The site addressed here on ribosome maturation factor RimM poses a problem of mixed chemistry. Nonpolar side chains on a short strand, a helix and adjoining loops lie among charged ones, so a binder must cover greasy surface without burying a charge that has no partner. The binder is a nanobody, numbered sequentially along its chain, as is the target. All structures and binding effects described here are computed by a structure prediction model, and none is measured.

Target sequence: MSDLICVGSVAGSFGVRGEVRLKSFCAVPEDIEMYSPLTDESGTARYPIVLTRAIKNGFAAHLGGVETKEEADALKGLRLYTQRDRLPSLPDDEFYHTDLIGLEVFDTGGTLLGKVISVQNHGAADLLEIGGAGLKSPVLLPFTQAAVPTVDLEQRRIVADPPEGLF

Starting nanobody: QVQLVESGGGLVQAGGSLRLSCAASGSTFSFFYMGWYRQAPGKQREVVATSFEGFPPFYADSVKGRFTISRDNDKNTVDLQMNNLKPEDTADYYCRAISQGTRHGPRKYWGQGTQVTVSS

Backbone model:
């Protein structure tokens, strides 16, 4: 159907001169600029991207053709896409963060533990934020071979072998 | 191996002009993105101007109206014409390029930098 993959979104304007607050979903967040120009979901509108500075939870960025605060505000909620084939090839055991979001997570006995709601990186390794399925609060699951032996994108599921006591 | 080589830096009095040039060598592909960054002593590197193939250029607010970026796709060069220079423009200036269409995705390239000093 579509070769487009979502790599970020506009959270609103930044300042008064048309910059936006940009969220990046790339594994290395600043890499979103390398896939410029990005498109809307239809692939019709095209936006060159310049990151101007890091800010809390994202970047201040210029999107080509967006010159005023009013124009930037009009784009709040815009999701930004690139062609999947422009993304680097990955080894079989590596995955784009956007492909992991929404996958159901099962233990090794087939019990549903929850669903991936975000992927976080705190320097050394990725963590899967797991929520839903009756959890009182989100659980951070290490994204390691030991804790996550299986990722199945075709079946849209993850099999976890979590550290003792985590769930 | 792609190399970016900057030239044109130097010492100039406030109000003067300089033209920086950056040439990419060792590449058989064009760049969608070529541009200039700068880093003043004790500050973080910041974007100055960016040229996109097929789109209007971007300029940081601090340089709009004074600086003009231009590129030559046949030679893989990007120039920065800097007019009405101010002491706060004093910095190391770095060329940056991003390749596209490689088998392993895009790659970032940085030059070694060229020093610009604007005396008051």
């Amino acid at each position: 159907m579509s070769d487009l993959i979502c790599v970020g979104s506009v959270a609103g304007s930044f300042g008064v001169r048309g910059e936006v607050r940009l969220k990046s979903f790339c594994a290395v967040p600043e890499d979103i600029e390398m896939y410029s120009p990005l498109t809307d979901e239809s692939g019709t509108a095209r936006y060159p991207i310049v990151l101007t500075r890091a800010i809390k939870n994202g970047f201040a960025a210029h999107l080509g053709g967006v010159e005023t605060k009013e124009e930037a505000d009009a784009l709040k909620g815009l999701r930004l896409y690139t062609q999947r084939d422009r993304l680097p090839s990955l080894p079989d055991d590596e995955f784009y963060h956007t492909d992991l979001i929404g996958l159901e997570v099962f233990d090794t006995g087939g019990t549903l533990l929850g669903k991936v709601i975000s992927v976080q990186n705190h320097g050394a390794a990725d963590l899967l934020e797991i929520g839903g399925a009756g959890l009182k609060s989100p659980v951070l699951l290490p994204f390691t071979q030991a804790a996550v032996p299986t990722v199945d994108l075709e079946q849209r599921r993850i099999v976890a072998d979590p550290p003792e006591g985590l769930f | 191996q792609v190399q970016l080589v900057e030239s044109g830096g130097g010492l100039v009095q406030a109000g003067g002009s300089l033209r920086l040039s950056c040439a990419a060598s060792g590449s058989t592909f064009s760049f969608f993105y070529m541009g200039w960054y700068r880093q003043a002593p004790g500050k973080q590197r910041e974007v100055v101007a960016t040229s996109f193939e097929g789109f209007p250029p971007f300029y940081a607010d601090s340089v709009k109206g004074r600086f003009t970026i231009s590129r030559d796709n046949d030679k893989n060069t990007v120039d920065l014409q800097m007019n009405n220079l101010k002491p706060e423009d004093t910095a190391d200036y770095y060329c940056r390029a991003i390749s596209q269409g490689t088998r392993h995705g895009p790659r970032k390239y940085w030059g070694q930098g060229t020093q610009v000093t604007v005396s008051s």

The nanobody begins with Phe32 and Tyr33 of CDR1 against target Ser36, Pro37 and Glu33, while CDR2 covers the stretch around target Pro48 and Val50, and CDR3 meets the helix bearing target Met34. Every change is made in the nanobody. Each variant is built on and compared with the reference, meaning the leading design at that point.

Q: Is Arg103→Pro predicted to be a favourable change for binding the target?

A: Yes, favourable, and this variant becomes the reference. Neither arginine nor proline at this CDR3 position makes lasting contact with the target, and elsewhere binder Phe58 loses touch with target Thr52. The contacts do not explain the gain, though proline may restrict the loop in a useful way.

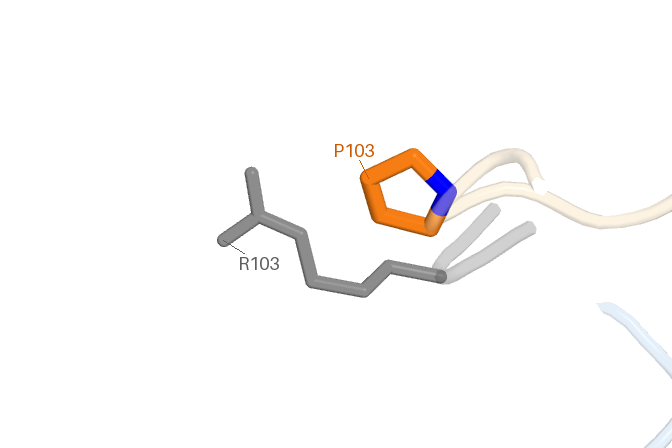
Arg103→Pro, with no target residue near enough to draw; close-ups show the old side chain in gray, the new one in orange and target residues in blue. Throughout, dashed lines are the polar contacts of just the one model drawn; the discussion ignores those that don't recur across predictions.

Q: Is predicted binding preserved in the Tyr33→Gln variant?

A: Preserved and improved, so Gln33 is carried forward. In CDR1, the tyrosine lies against target Glu33 and forms a hydrogen bond with it, whereas glutamine only grazes target Glu33, Ser36 and Ile49. The ring may cost more in crowding, or in displacing water from the glutamate, than its hydrogen bond repays.

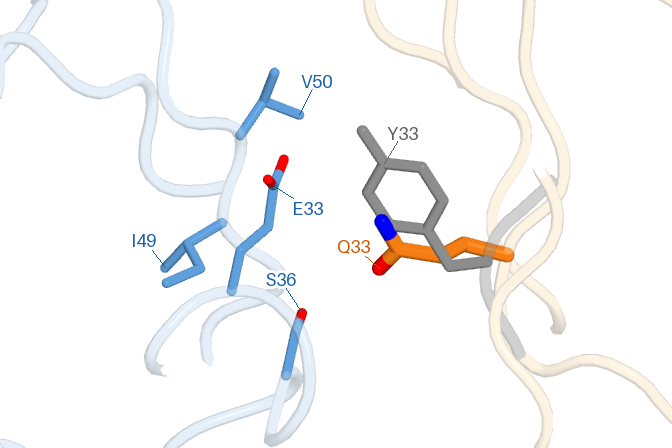
Tyr33→Gln beside target Glu33, Ser36, Ile49 and Val50.

Q: Does the Phe52→Leu/Ile98→Asp variant hold onto the target as well as before in the model?

A: No, it holds on far less well, and the reference stands. Binder Phe52 in CDR2 covers target Pro48 and Val50, and Ile98 in CDR3 rests against target Met34. The variant cannot be placed reliably on the target, so its contacts are unknown. A carboxylate is a poor partner for methionine, but this pair alone cannot tell us which change does the harm.

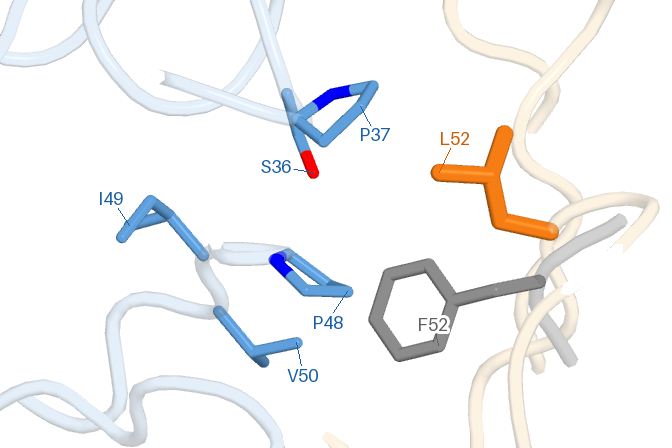
Phe52→Leu with target Ser36, Pro37, Pro48, Ile49 and Val50.

Q: Is Gln33→Ser expected to favour binding?

A: Yes, and Ser33 joins the reference. The glutamine's faint contacts with target Glu33, Ser36 and Ile49 disappear, while framework Asp61 of the binder gains a close contact with target Arg17. Tyrosine, glutamine and serine do progressively better as they get smaller, which suggests that this position serves best by leaving room.

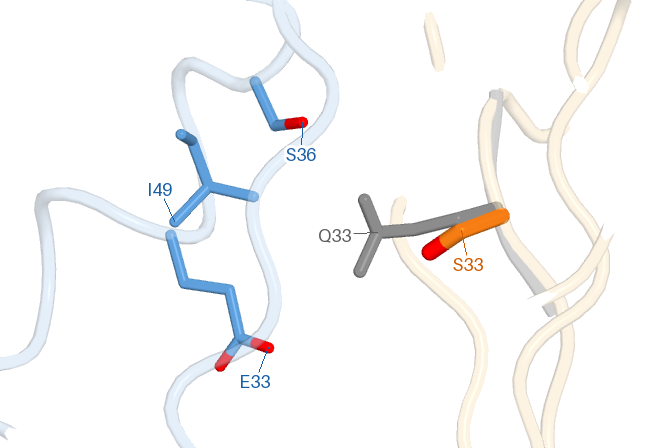
Gln33→Ser near target Glu33, Ser36 and Ile49.

Q: Does predicted binding survive His104→Tyr?

A: Yes, it is essentially preserved, and with no clear gain the reference keeps His104. Neither ring engages the target consistently from this part of CDR3, so the larger aromatic apparently finds nothing to cover.

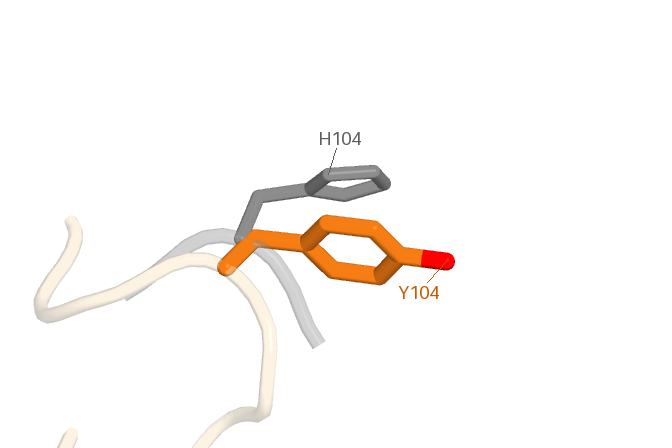
His104→Tyr, with no target residue close enough to show.

Q: Is the Gly101→Tyr variant predicted to hold on as well as the reference?

A: No, it holds on less well, and Gly101 stays. This CDR3 position has no persistent target contact before or after, so contacts cannot account for the loss. Glycine can adopt backbone angles that other residues resist, and the loop may depend on that freedom.

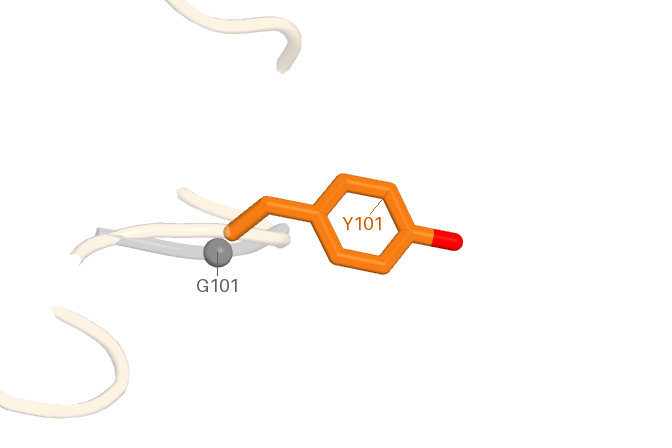
Gly101→Tyr, with no target residue within drawing range.

Q: Is Thr50→Val/Lys108→Leu a favourable pair of changes for modelled binding?

A: Yes, favourable, and both enter the reference. In CDR2, Thr50 only brushes target Val50, whereas valine, similar in shape but with a methyl for the hydroxyl, fits closely against it. In CDR3, lysine and leucine both lie against target Met34. The lysine's initial salt bridge to target Asp31 is already absent from the design being changed. Both changes offer nonpolar carbon to nonpolar partners, a plausible source of the gain, but neither can be credited separately.

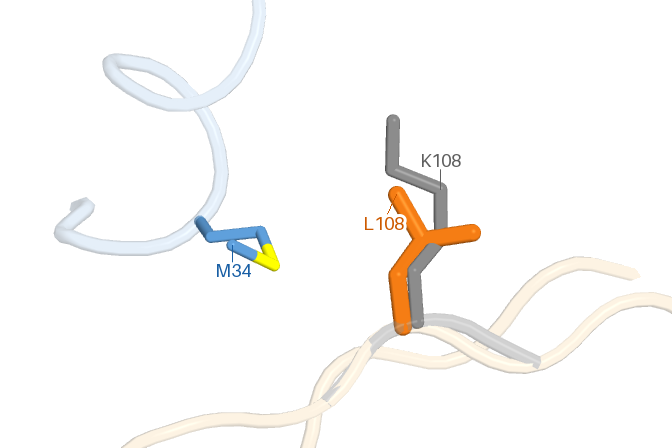
Lys108→Leu next to target Met34.

Q: Is computed binding preserved with Phe32→Asn?

A: No, it is reduced, so Phe32 is retained. This CDR1 ring spreads across target Ser36, Pro37 and Pro48. Asparagine gives up that coverage for a hydrogen bond to the backbone of target Ser36. Proline rings pair well with aromatic faces, and one polar bond seems too little to replace them.

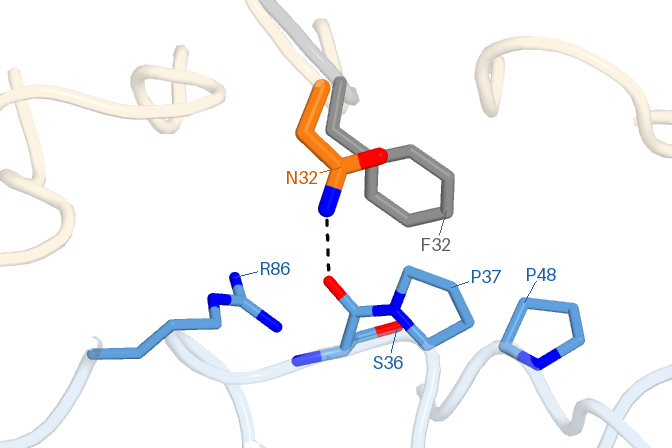
Phe32→Asn with target Ser36, Pro37, Pro48 and Arg86.

Q: Does the modelled Val50→Pro/Leu108→Trp variant grip the target as well as before?

A: No, far less well, and both changes are discarded. Binder Pro50 still meets target Val50, and Trp108 reaches target Glu33 as well as Met34, but binder Phe32 loses its contact with target Pro48. Proline removes a backbone hydrogen-bond donor and could distort the CDR2 strand, or the bulky indole could shift the whole fit. Their effects cannot be separated here.

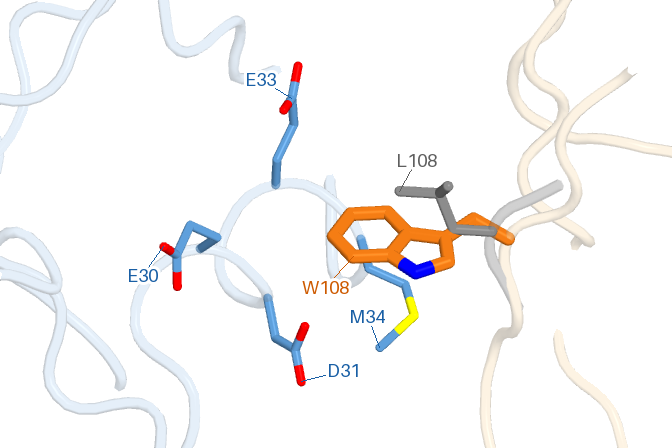
Leu108→Trp beside target Glu30, Asp31, Glu33 and Met34.

Q: Does the prediction favour Phe55→Glu/Arg96→Tyr?

A: No, it is strongly unfavourable, and the reference is unchanged. Binder Phe55 in CDR2 lies across target Pro37, Arg46 and Pro48, while Arg96 in CDR3 forms a salt bridge with target Glu33. The model finds no dependable arrangement for the altered complex. The pair removes both an aromatic contact and a charge partner, and either loss could be responsible.

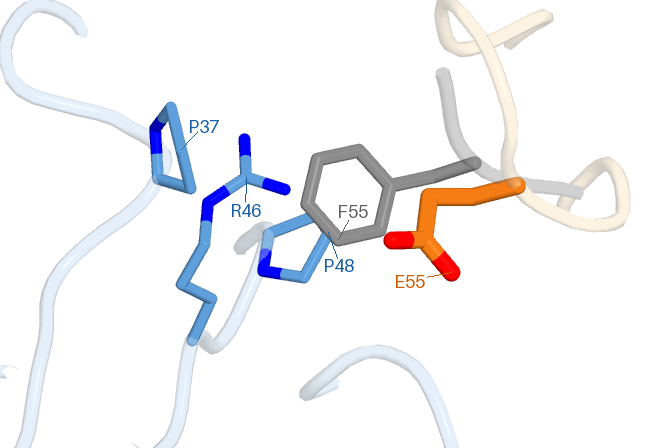
Phe55→Glu with target Pro37, Arg46 and Pro48.

Q: Is predicted binding preserved with Phe52→Leu alone?

A: Yes, essentially preserved, though without an improvement Phe52 stays. Leucine covers target Pro48 and Val50 just as phenylalanine does. Nearby, binder Phe58 regains target Thr52, and framework Val47 loses target Val50. Position 52 therefore seems not to need an aromatic ring. This points to Ile98→Asp, or the combination, in the earlier Phe52→Leu/Ile98→Asp loss, although the reference has changed since then.

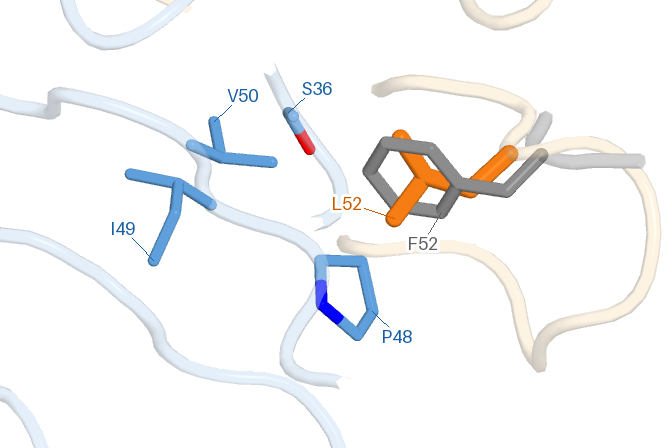
Phe52→Leu against target Ser36, Pro48, Ile49 and Val50.

Q: Is the Phe55→Ala variant expected to hold onto the target as well as before?

A: No, it holds on far less well, and Phe55 is kept. Where the ring spans target Pro37, Arg46 and Pro48, alanine's methyl group scarcely reaches Pro48. This single change isolates the binder's position 55 and suggests that its broad coverage carries much of the interface.

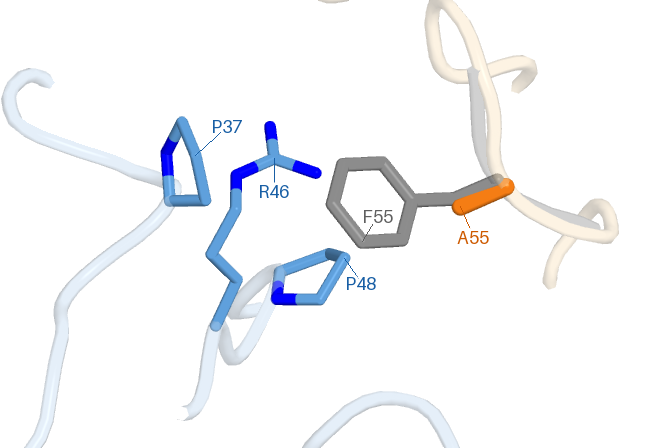
Phe55→Ala facing target Pro37, Arg46 and Pro48.

Q: Is Phe58→Tyr a favourable change for predicted binding?

A: It is neutral, neither favourable nor harmful, so the reference keeps Phe58. Both CDR2 rings rest against target Val50 and His62. The added hydroxyl appears to be accommodated without finding a useful partner.

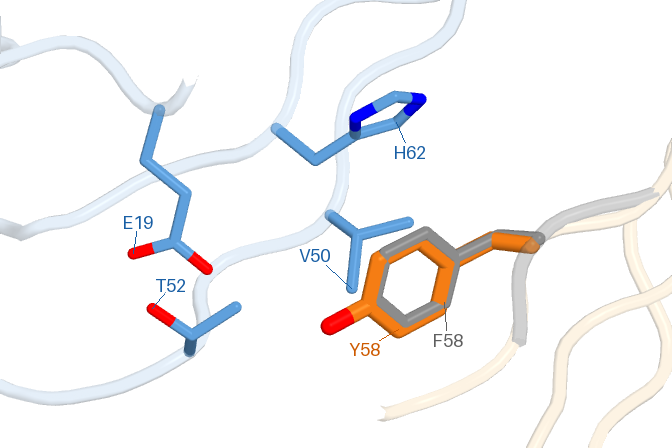
Phe58→Tyr with target Glu19, Val50, Thr52 and His62.

Q: Is modelled binding preserved in the Phe52→Ile/Pro106→Trp variant?

A: No, it is greatly reduced, and neither change is adopted. Binder Phe52 covers target Pro48 and Val50, and Pro106 in CDR3 nestles against target Met34, Tyr35 and Arg86. The variant's position on the target is too uncertain to assign contacts. Tryptophan may overfill the space that proline occupies, but isoleucine branches closer to the backbone than the tolerated leucine and could also be at fault.

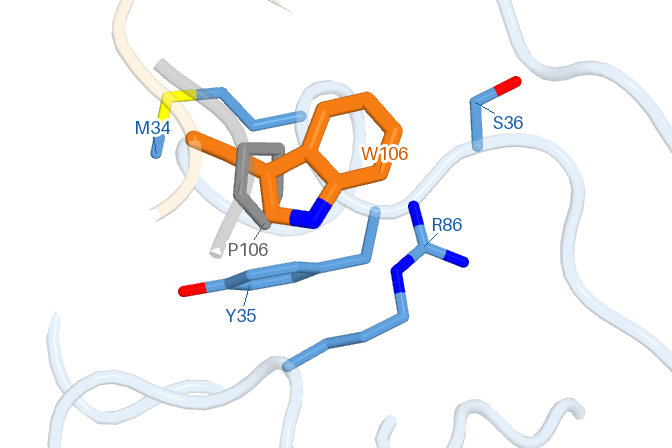
Pro106→Trp beside target Met34, Tyr35, Ser36 and Arg86.

Q: Does the Phe55→His variant hold on as well as the reference in the prediction?

A: No, it holds on less well, and Phe55 remains. Histidine keeps the contact with target Pro48 but loses Pro37 and Arg46. The drop is milder than with alanine, consistent with a smaller, more polar ring doing part of the job of phenylalanine.

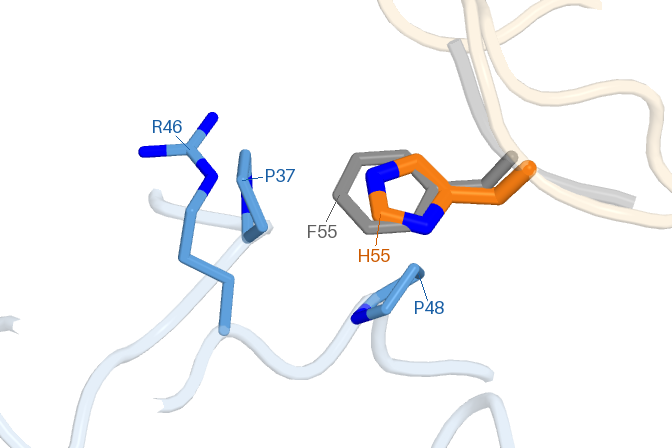
Phe55→His near target Pro37, Arg46 and Pro48.

The best design overall carries Tyr33→Ser/Thr50→Val/Arg103→Pro/Lys108→Leu. It is predicted to bind far better than the starting nanobody, and its interface is modelled with confidence.

Final nanobody: QVQLVESGGGLVQAGGSLRLSCAASGSTFSFFSMGWYRQAPGKQREVVAVSFEGFPPFYADSVKGRFTISRDNDKNTVDLQMNNLKPEDTADYYCRAISQGTPHGPRLYWGQGTQVTVSS

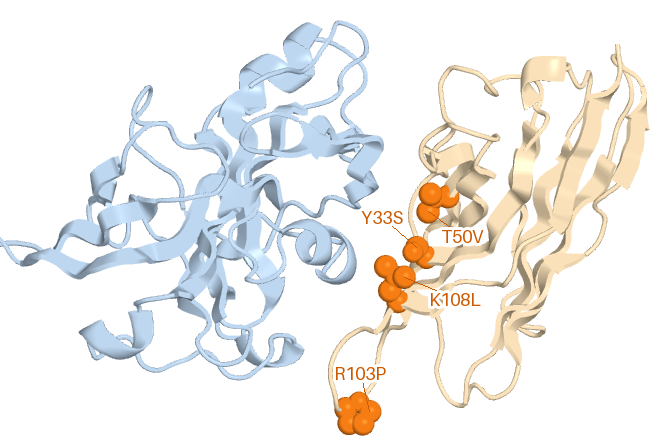
The whole final complex, with the target in pale blue, the binder in pale orange and the side chains that differ from the start as orange spheres.

For this target, the predictions favour broad nonpolar coverage, above all of Pro37 and Pro48. The clearest support is for binder Phe55 and Phe32, where the smaller or more polar replacements tried do worse. Around target Val50, the favoured design has binder Val47 and Val50, with phenylalanine or leucine at 52 and phenylalanine or tyrosine at 58. Around target Met34 it has binder Ile98, Pro106 and Leu108. Two salt bridges complete it, binder Arg96 to target Glu33 and binder Asp61 to target Arg17, though neither is tested alone.

The predictions also favour a small serine at binder position 33 and, away from direct contact, Gly101 and Pro103 in CDR3. They argue against trading nonpolar coverage for a lone hydrogen bond, and against shrinking the ring at 55. More tentatively, since the evidence comes from paired changes, they discourage proline at binder position 50 and aspartate or tryptophan facing target Met34.